# Side-chain swaps in a nanobody against ribosome hibernation promoting factor

The target is a ribosome hibernation promoting factor from the FCB group of bacteria, one of a family of proteins that hold ribosomes inactive during stress.

Target sequence: MNINITSRHFRADEALKSYAETKISRLGKFFDGVVNCDVIFSPDHSKSNGSHKLVEIKLAVYNKILTAQETTDDYFKGIDKAVDKLEMQLKKFKEKLHHE

The binder is a 125-residue nanobody (VHH).

Starting sequence: DVQLVESGGGSVQAGGSLRLSCAASGKNFEILFMGWFRQAPGKEREGVAAGIPDDGSTYYADSVKGRFTVSLDNAENTVYLQMNSLKPEDTALYYCAARAALSTSSGRRKFKTYWGQGTQVTVSS

Here is the predicted structure of the unmutated complex.
């Protein structure tokens, strides 16, 4: 699985990038049909509640794109939430493949 | 606050092995992530290997896969890096970093990333 990480309007540190890679690598081991993953970190100033850190993850699985996004106060927390959503989507996708 | 202390660096000949350790110490914290990073002179710091205590997930850079092994001792808040089949290009200052959750008296949790001071690894041909 290829993992591409982009940070917009700031420079993501190596610990944040490594955390994302570690969490996302688990998805690839769970489901071997995952080909590519794009991760975007960006500020999100549209919310007034202090949740200004958007994480968007797009996962290429066979011929489909699965996406999740989370805006939180911490990019690490956003990764956790987005990966959890993708894991749920992957489980559902995997069940459909085994359903006749 | 949390402090990270690396140890185990040193000099070895190519083909040799070293084992790095990094221990987290402090009060009222939980480790969420620990990883190893390295920086050679004139190069950018890069991720080497990492682990997540909660689910046992690990990650390795392509350049070290099959040669390096990361492991975590959750009871001791310690991460290890077993480095085998060392090459001169592995020469670098090796840092550990950790993401920790800090407990406060109010019950709220605070999250912060900590970096160690680094330990030198030198591999001679």
């Amino acid at each position: 699985m290829n993992i591409n990480i982009t940070s917009r309007h700031f420079r993501a540190d190596e610990a944040l990038k490594s955390y994302a890679e570690t969490k996302i690598s688990r998805l690839g081991k769970f489901f071997d049909g995952v080909v590519n993953c794009d991760v975007i970190f960006s500020p999100d100033h549209s919310k007034s509640n202090g949740s200004h850190k958007l994480v968007e993850i797009k996962l290429a699985v066979y011929n489909k794109i699965l996406t999740a996004q989370e805006t939180t106060d911490d990019y690490f927390k956003g990764i956790d939430k987005a990966v959890d959503k993708l894991e749920m989507q992957l489980k559902k996708f995997k069940e459909k493949l085994h359903h006749e | 606050d949390v402090q990270l202390v690396e140890s185990g660096g040193g000099s070895v000949q190519a083909g040799g092995s070293l084992r790095l350790s990094c221990a987290a110490s402090g009060k009222n914290f939980e480790i969420l992530f620990m990883g190893w990073f390295r920086q050679a002179p004139g190069k950018e710091r890069e991720g080497v290997a990492a682990g997540i205590p909660d689910d046992g997930s690990t990650y390795y850079a392509d350049s070290v896969k099959g040669r390096f092994t990361v492991s975590l001792d959750n009871a001791e808040n310690t991460v290890y890096l077993q480095m085998n089949s060392l090459k001169p290009e592995d020469t670098a200052l090796y840092y550990c970093a950790a993401r920790a959750a800090l407990s406060t008296s109010s019950g709220r949790r605070k999250f912060k990333t900590y970096w160690g001071q680094g330990t030198q690894v030198t591999v001679s041909s």

Residues are numbered sequentially along each chain, without an antibody numbering scheme. The site is mostly helical, spanning target residues E14 to K29 and F76 to D80, with neighbouring loop residues such as R11 and D74. All structures and changes in binding described here come from computation, not experiment.

Each step applies one or more swaps to the reference, meaning the best design so far. The starting design is the first reference.

## 1. Y59→L

When Y59→L is introduced into the reference, predicted binding declines steeply. In CDR2, Y59 lies against target E21 and T22. Leucine removes the ring and hydroxyl, and the variant cannot be placed on the target with confidence. A purely hydrocarbon side chain may be a poor match for this polar patch. The swap is discarded.

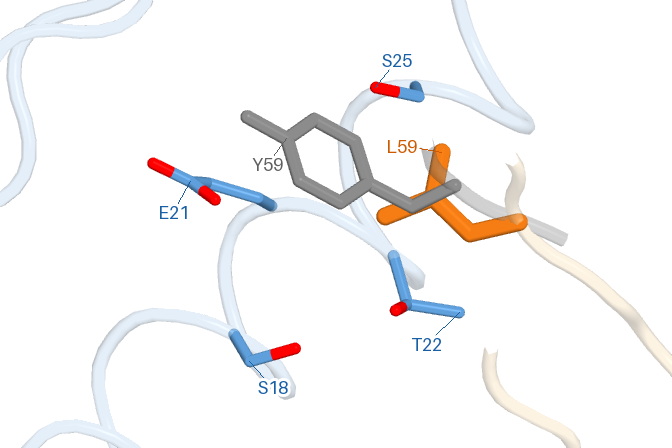
Y59→L near target S18, E21, T22 and S25, with the old side chain gray, the new one orange and target residues blue. Throughout, dashed lines are the polar contacts of just the one model drawn; a bond that most other predictions lack is treated as absent in the text.

## 2. S57→D + R99→S

S57→D + R99→S sends predicted affinity sharply down. In CDR2, S57 only grazes target T22 and R26, while R99 in CDR3 forms a salt bridge with target D74 and rests on F76. No reliable complex emerges, and the pair is dropped. Serine lacks arginine's charge and reach, a plausible cost, but the two effects cannot be separated.

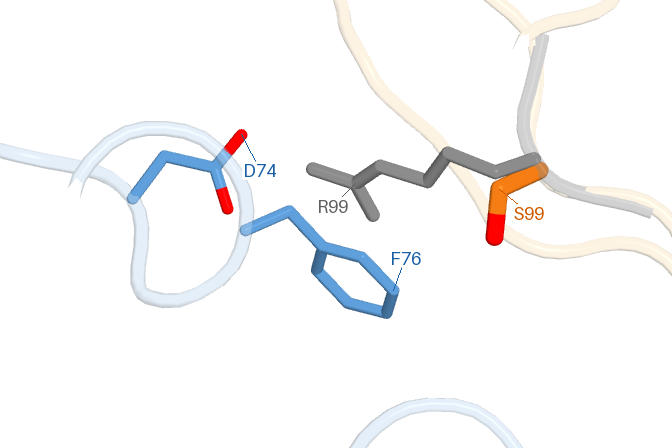
R99→S near target D74 and F76, with the variant superimposed on the reference pose.

## 3. F33→L

For the F33→L variant, predicted affinity falls far below that of the reference. F33 in CDR1 sits against target S18 and Y19. Leucine is still hydrophobic but lacks the flat aromatic face, which may be needed to cover this part of the helix. The variant has no dependable binding geometry, so F33 stays.

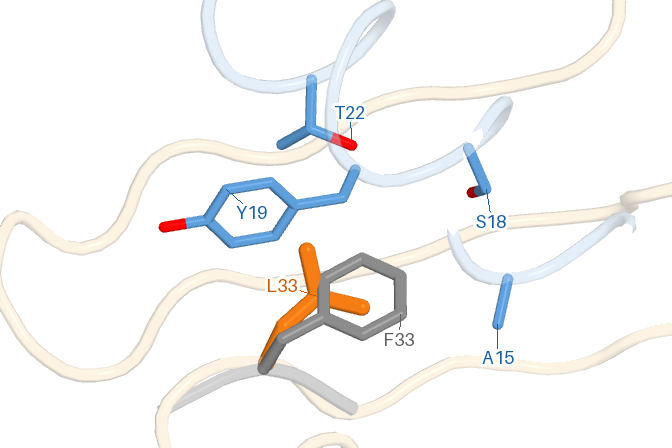
F33→L, overlaid on the reference pose, beside target A15, S18, Y19 and T22.

## 4. F33→V

The computation for F33→V gives much weaker binding. Valine is shorter still and branches close to the backbone, so it probably cannot reach across target S18 and Y19 as the ring does. Its placement is again uncertain, and the reference stands.

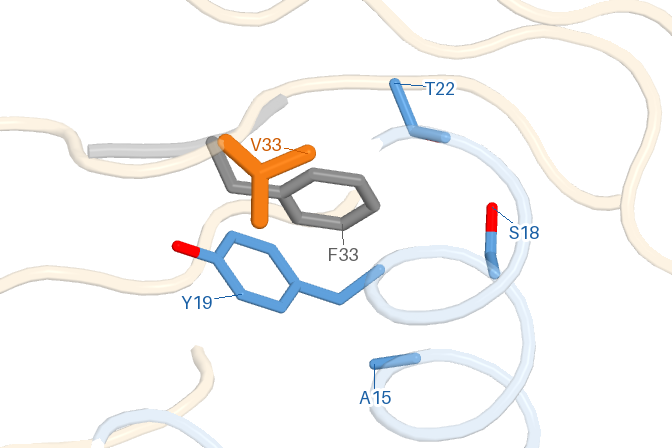
F33→V, overlaid on the reference pose, beside target A15, S18, Y19 and T22.

## 5. T113→Q

With T113→Q in the reference, modelled binding deteriorates badly. T113 in CDR3 makes only glancing contact with target A15 and F76. Both are nonpolar and may offer a glutamine amide no hydrogen-bond partner, although no trustworthy pose is available to check this. The swap is set aside.

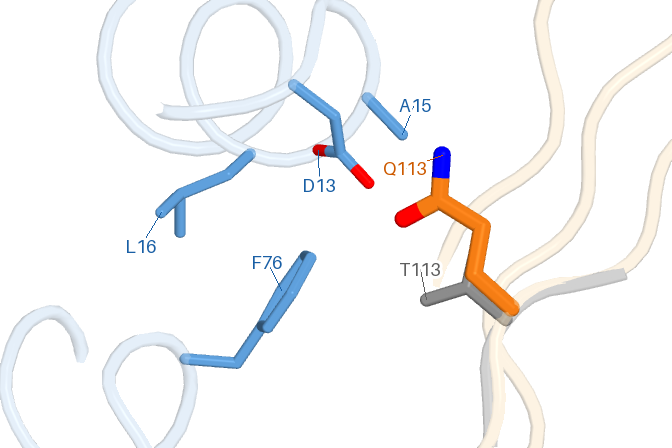
T113→Q near target D13, A15, L16 and F76, with the variant placed on the reference pose.

## 6. F33→W + D55→G

F33→W + D55→G registers a large drop in predicted affinity. Tryptophan puts a bulkier ring where F33 meets target S18 and Y19. Glycine removes the salt bridge from D55, in CDR2, to target R26. Either could explain why no convincing complex forms, and neither is kept.

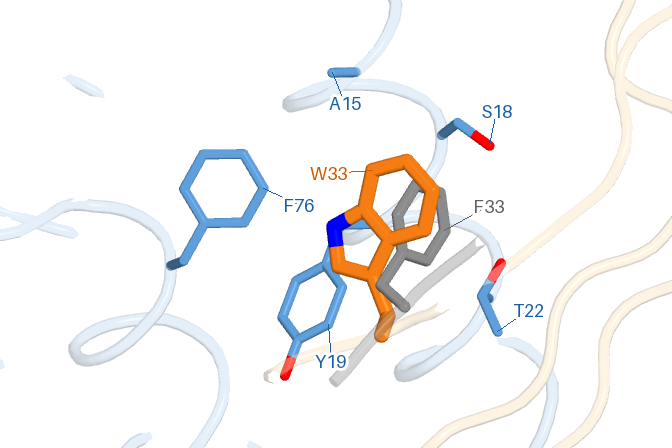
F33→W among target A15, S18, Y19, T22 and F76.

## 7. S57→R

For S57→R, expected affinity falls steeply. The small serine is barely in contact with target T22 and R26. Arginine brings a positive charge next to R26, so repulsion is a reasonable inference, though the model settles on no firm pose. The reference is unchanged.

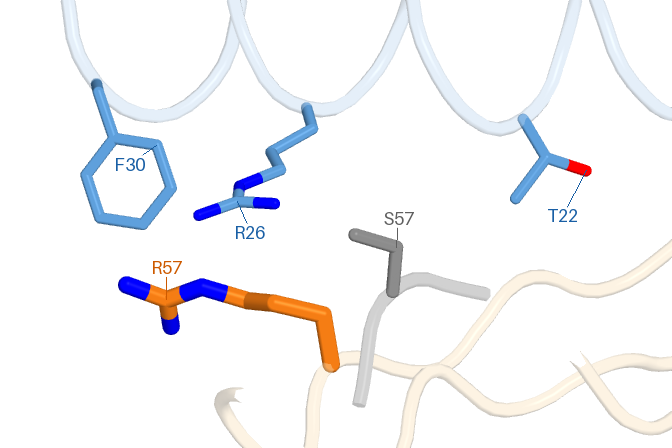
S57→R near target T22, R26 and F30.

## 8. A50→V

Binding computed for A50→V is weaker. A50 in CDR2 just brushes target S18 and T22. Valine's extra methyl groups may crowd the helix or nearby binder residues, but the variant's position is too uncertain to show this. Alanine is retained.

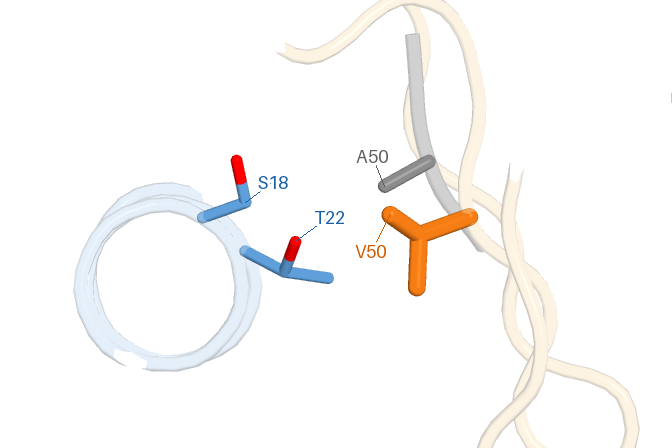
A50→V facing target S18 and T22.

## 9. Y59→N

When Y59→N enters the reference, predicted binding improves. Asparagine gives up tyrosine's contact with target E21, keeps that with T22 and adds a hydrogen bond to S25. Since the similarly sized leucine fares poorly, the benefit probably comes from the polar amide more than from smaller size. This variant becomes the reference.

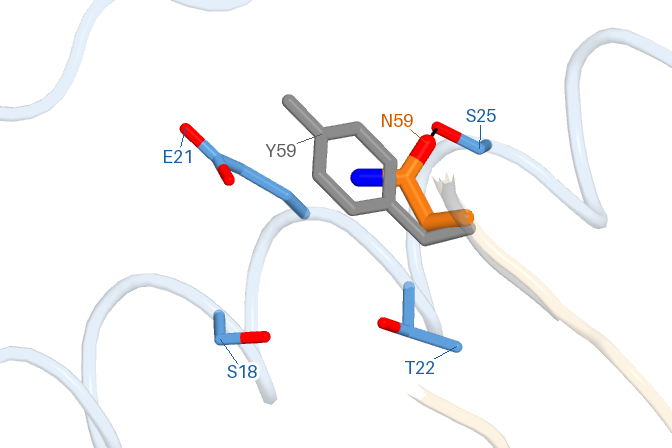
Y59→N near target S18, E21, T22 and S25.

## 10. F33→L + R99→N

F33→L + R99→N moves predicted affinity far down. In this reference, F33 covers target A15, S18 and Y19, while R99 still pairs with D74 and lies on F76. The variant lacks both the ring and the charge, and no credible pose results. F33→L alone is already damaging in step 3, so the contribution of R99→N is unknown. Both are dropped.

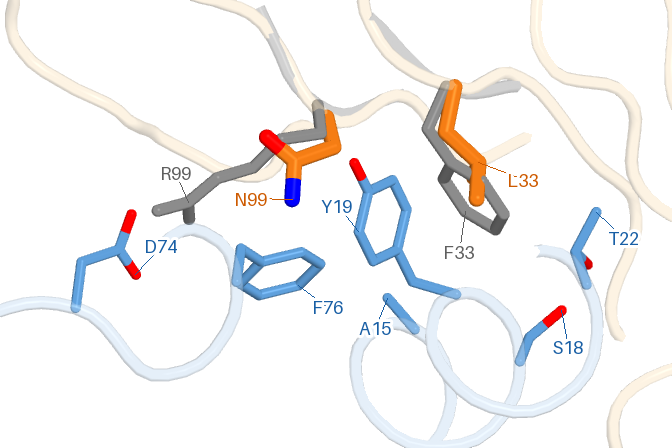
F33→L + R99→N, superimposed on the reference pose, with target A15, S18, Y19, T22, D74 and F76.

## 11. F33→M

For the F33→M variant, modelled affinity falls heavily, with no well-defined complex. Methionine is long and hydrophobic, but its flexible chain may not replace a rigid ring against target A15, S18 and Y19. F33 remains.

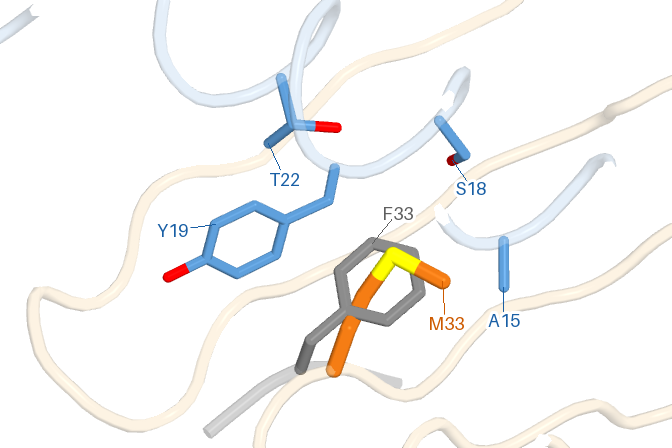
F33→M beside target A15, S18, Y19 and T22.

## 12. S57→Y + T113→L

The computation for S57→Y + T113→L gives tighter binding. Where serine hardly reaches the target, Y57 lies along T22, S25, R26 and K29 and hydrogen-bonds to the S25 backbone. An aromatic ring can rest on the hydrocarbon stems of arginine and lysine without adding charge. L113 turns a marginal contact into nonpolar packing on target F76.

Elsewhere, binder F33 trades target A15 for T22, and R99 gains contact with Y19 and a salt bridge to D80. Binder R45 loses its salt bridge to target E14, and I52 leaves Y19. Neither swap can be credited alone, and both pass into the new reference.

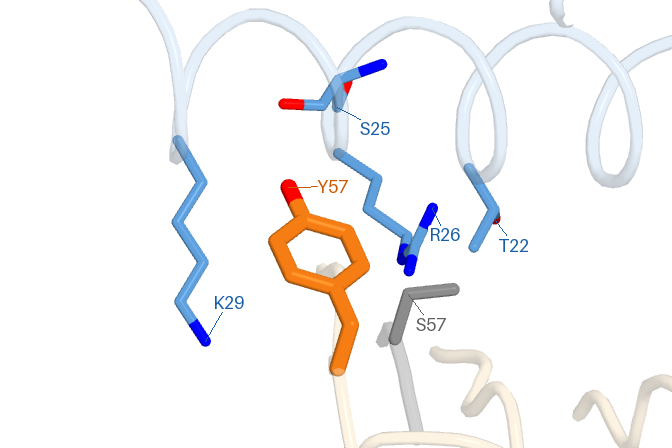
S57→Y along target T22, S25, R26 and K29.

## 13. Y57→I + R99→T

Introducing Y57→I + R99→T makes predicted binding decline sharply. Isoleucine keeps only target R26 from tyrosine's broad footprint and loses the backbone hydrogen bond. Threonine still touches target F76 but loses Y19 and the salt bridges to D74 and D80. New contacts from binder I52 to target K23 and binder F111 to F76 apparently do not compensate. Either swap could drive the loss, and neither is adopted.

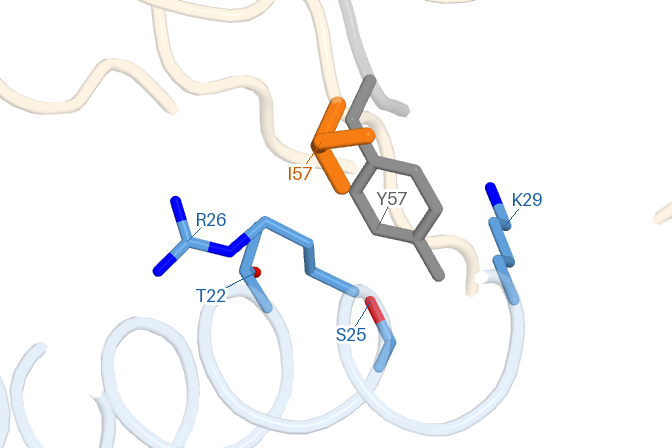
Y57→I near target T22, S25, R26 and K29.

## 14. D55→Q

D55→Q shifts predicted affinity down. D55 both contacts and forms a salt bridge with target R26, whereas neutral glutamine only skims K23 and R26. Binder Y57 also loses its backbone hydrogen bond, and R99 its contact with target Y19. The charge pair may therefore help seat the wider interface. D55 is kept.

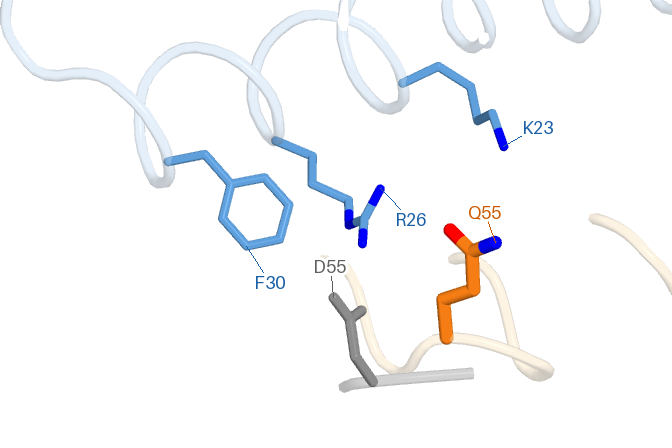
D55→Q near target K23, R26 and F30.

## 15. F33→S

For F33→S, expected affinity falls a long way. Serine removes nearly all of the side chain that here covers target S18, Y19 and T22, probably leaving a gap. The variant finds no secure placement and is discarded.

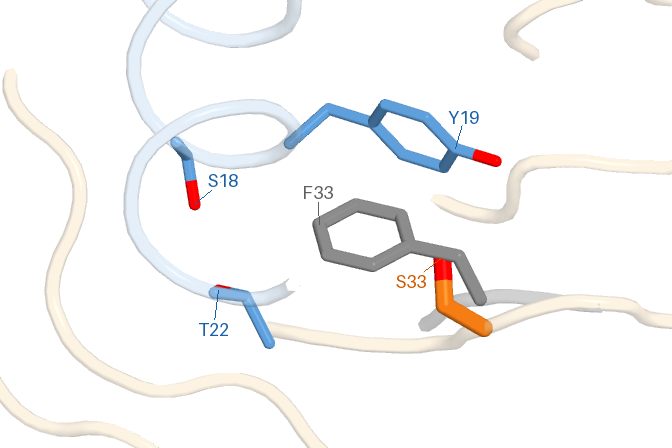
F33→S, placed on the reference pose, beside target S18, Y19 and T22.

## 16. I52→L

Binding computed for I52→L is tighter. In the reference, I52 in CDR2 rests only on target T22, while leucine reaches T22, K23 and R26. Moving the branch point one carbon outward seems to fit this stretch of helix better, even though binder F33 loses contact with T22. The swap is carried forward.

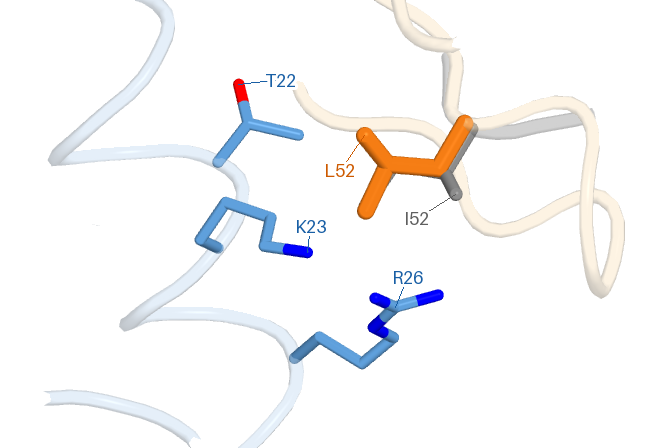
I52→L against target T22, K23 and R26.

## What the target favors

The best design overall carries I52→L + S57→Y + Y59→N + T113→L. It is predicted to bind far better than the start, with a confidently modelled interface.

Final sequence: DVQLVESGGGSVQAGGSLRLSCAASGKNFEILFMGWFRQAPGKEREGVAAGLPDDGYTNYADSVKGRFTVSLDNAENTVYLQMNSLKPEDTALYYCAARAALSTSSGRRKFKLYWGQGTQVTVSS

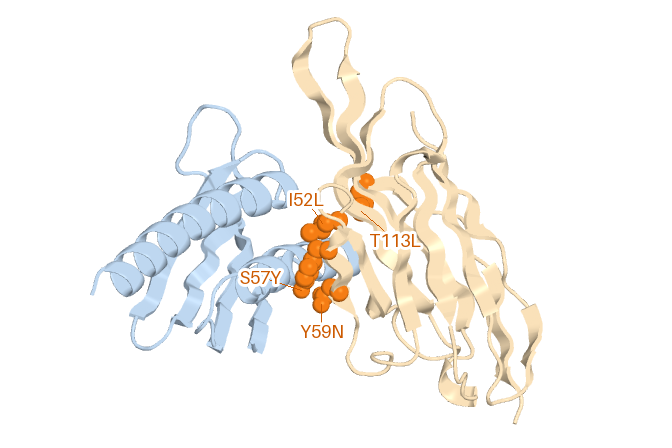
The final complex, with the target pale blue, the binder pale orange and side chains that differ from the start as orange spheres.

The predictions favor phenylalanine at binder position 33, over target S18 and Y19. Framework residues F37 and W115, which are not varied, cover the nearby surface around target A15.

In CDR2, they favor leucine at 52 and tyrosine at 57, flanking target R26, and a negative charge at 55 to pair with it, joined in the final model by D54. Position 59 suits a small polar amide, although N59 no longer shows its hydrogen bond to target S25 in that model.

In CDR3, the favored design has leucine at 113 against target A15 and F76, and arginine at 99 spanning Y19, D74, F76 and D80. Support for R99, Y57 and L113 comes only from paired swaps.

The predictions argue against aliphatic or small replacements for F33, valine at 50, loss of charge at 55, arginine at 57, leucine at 59 and glutamine at 113.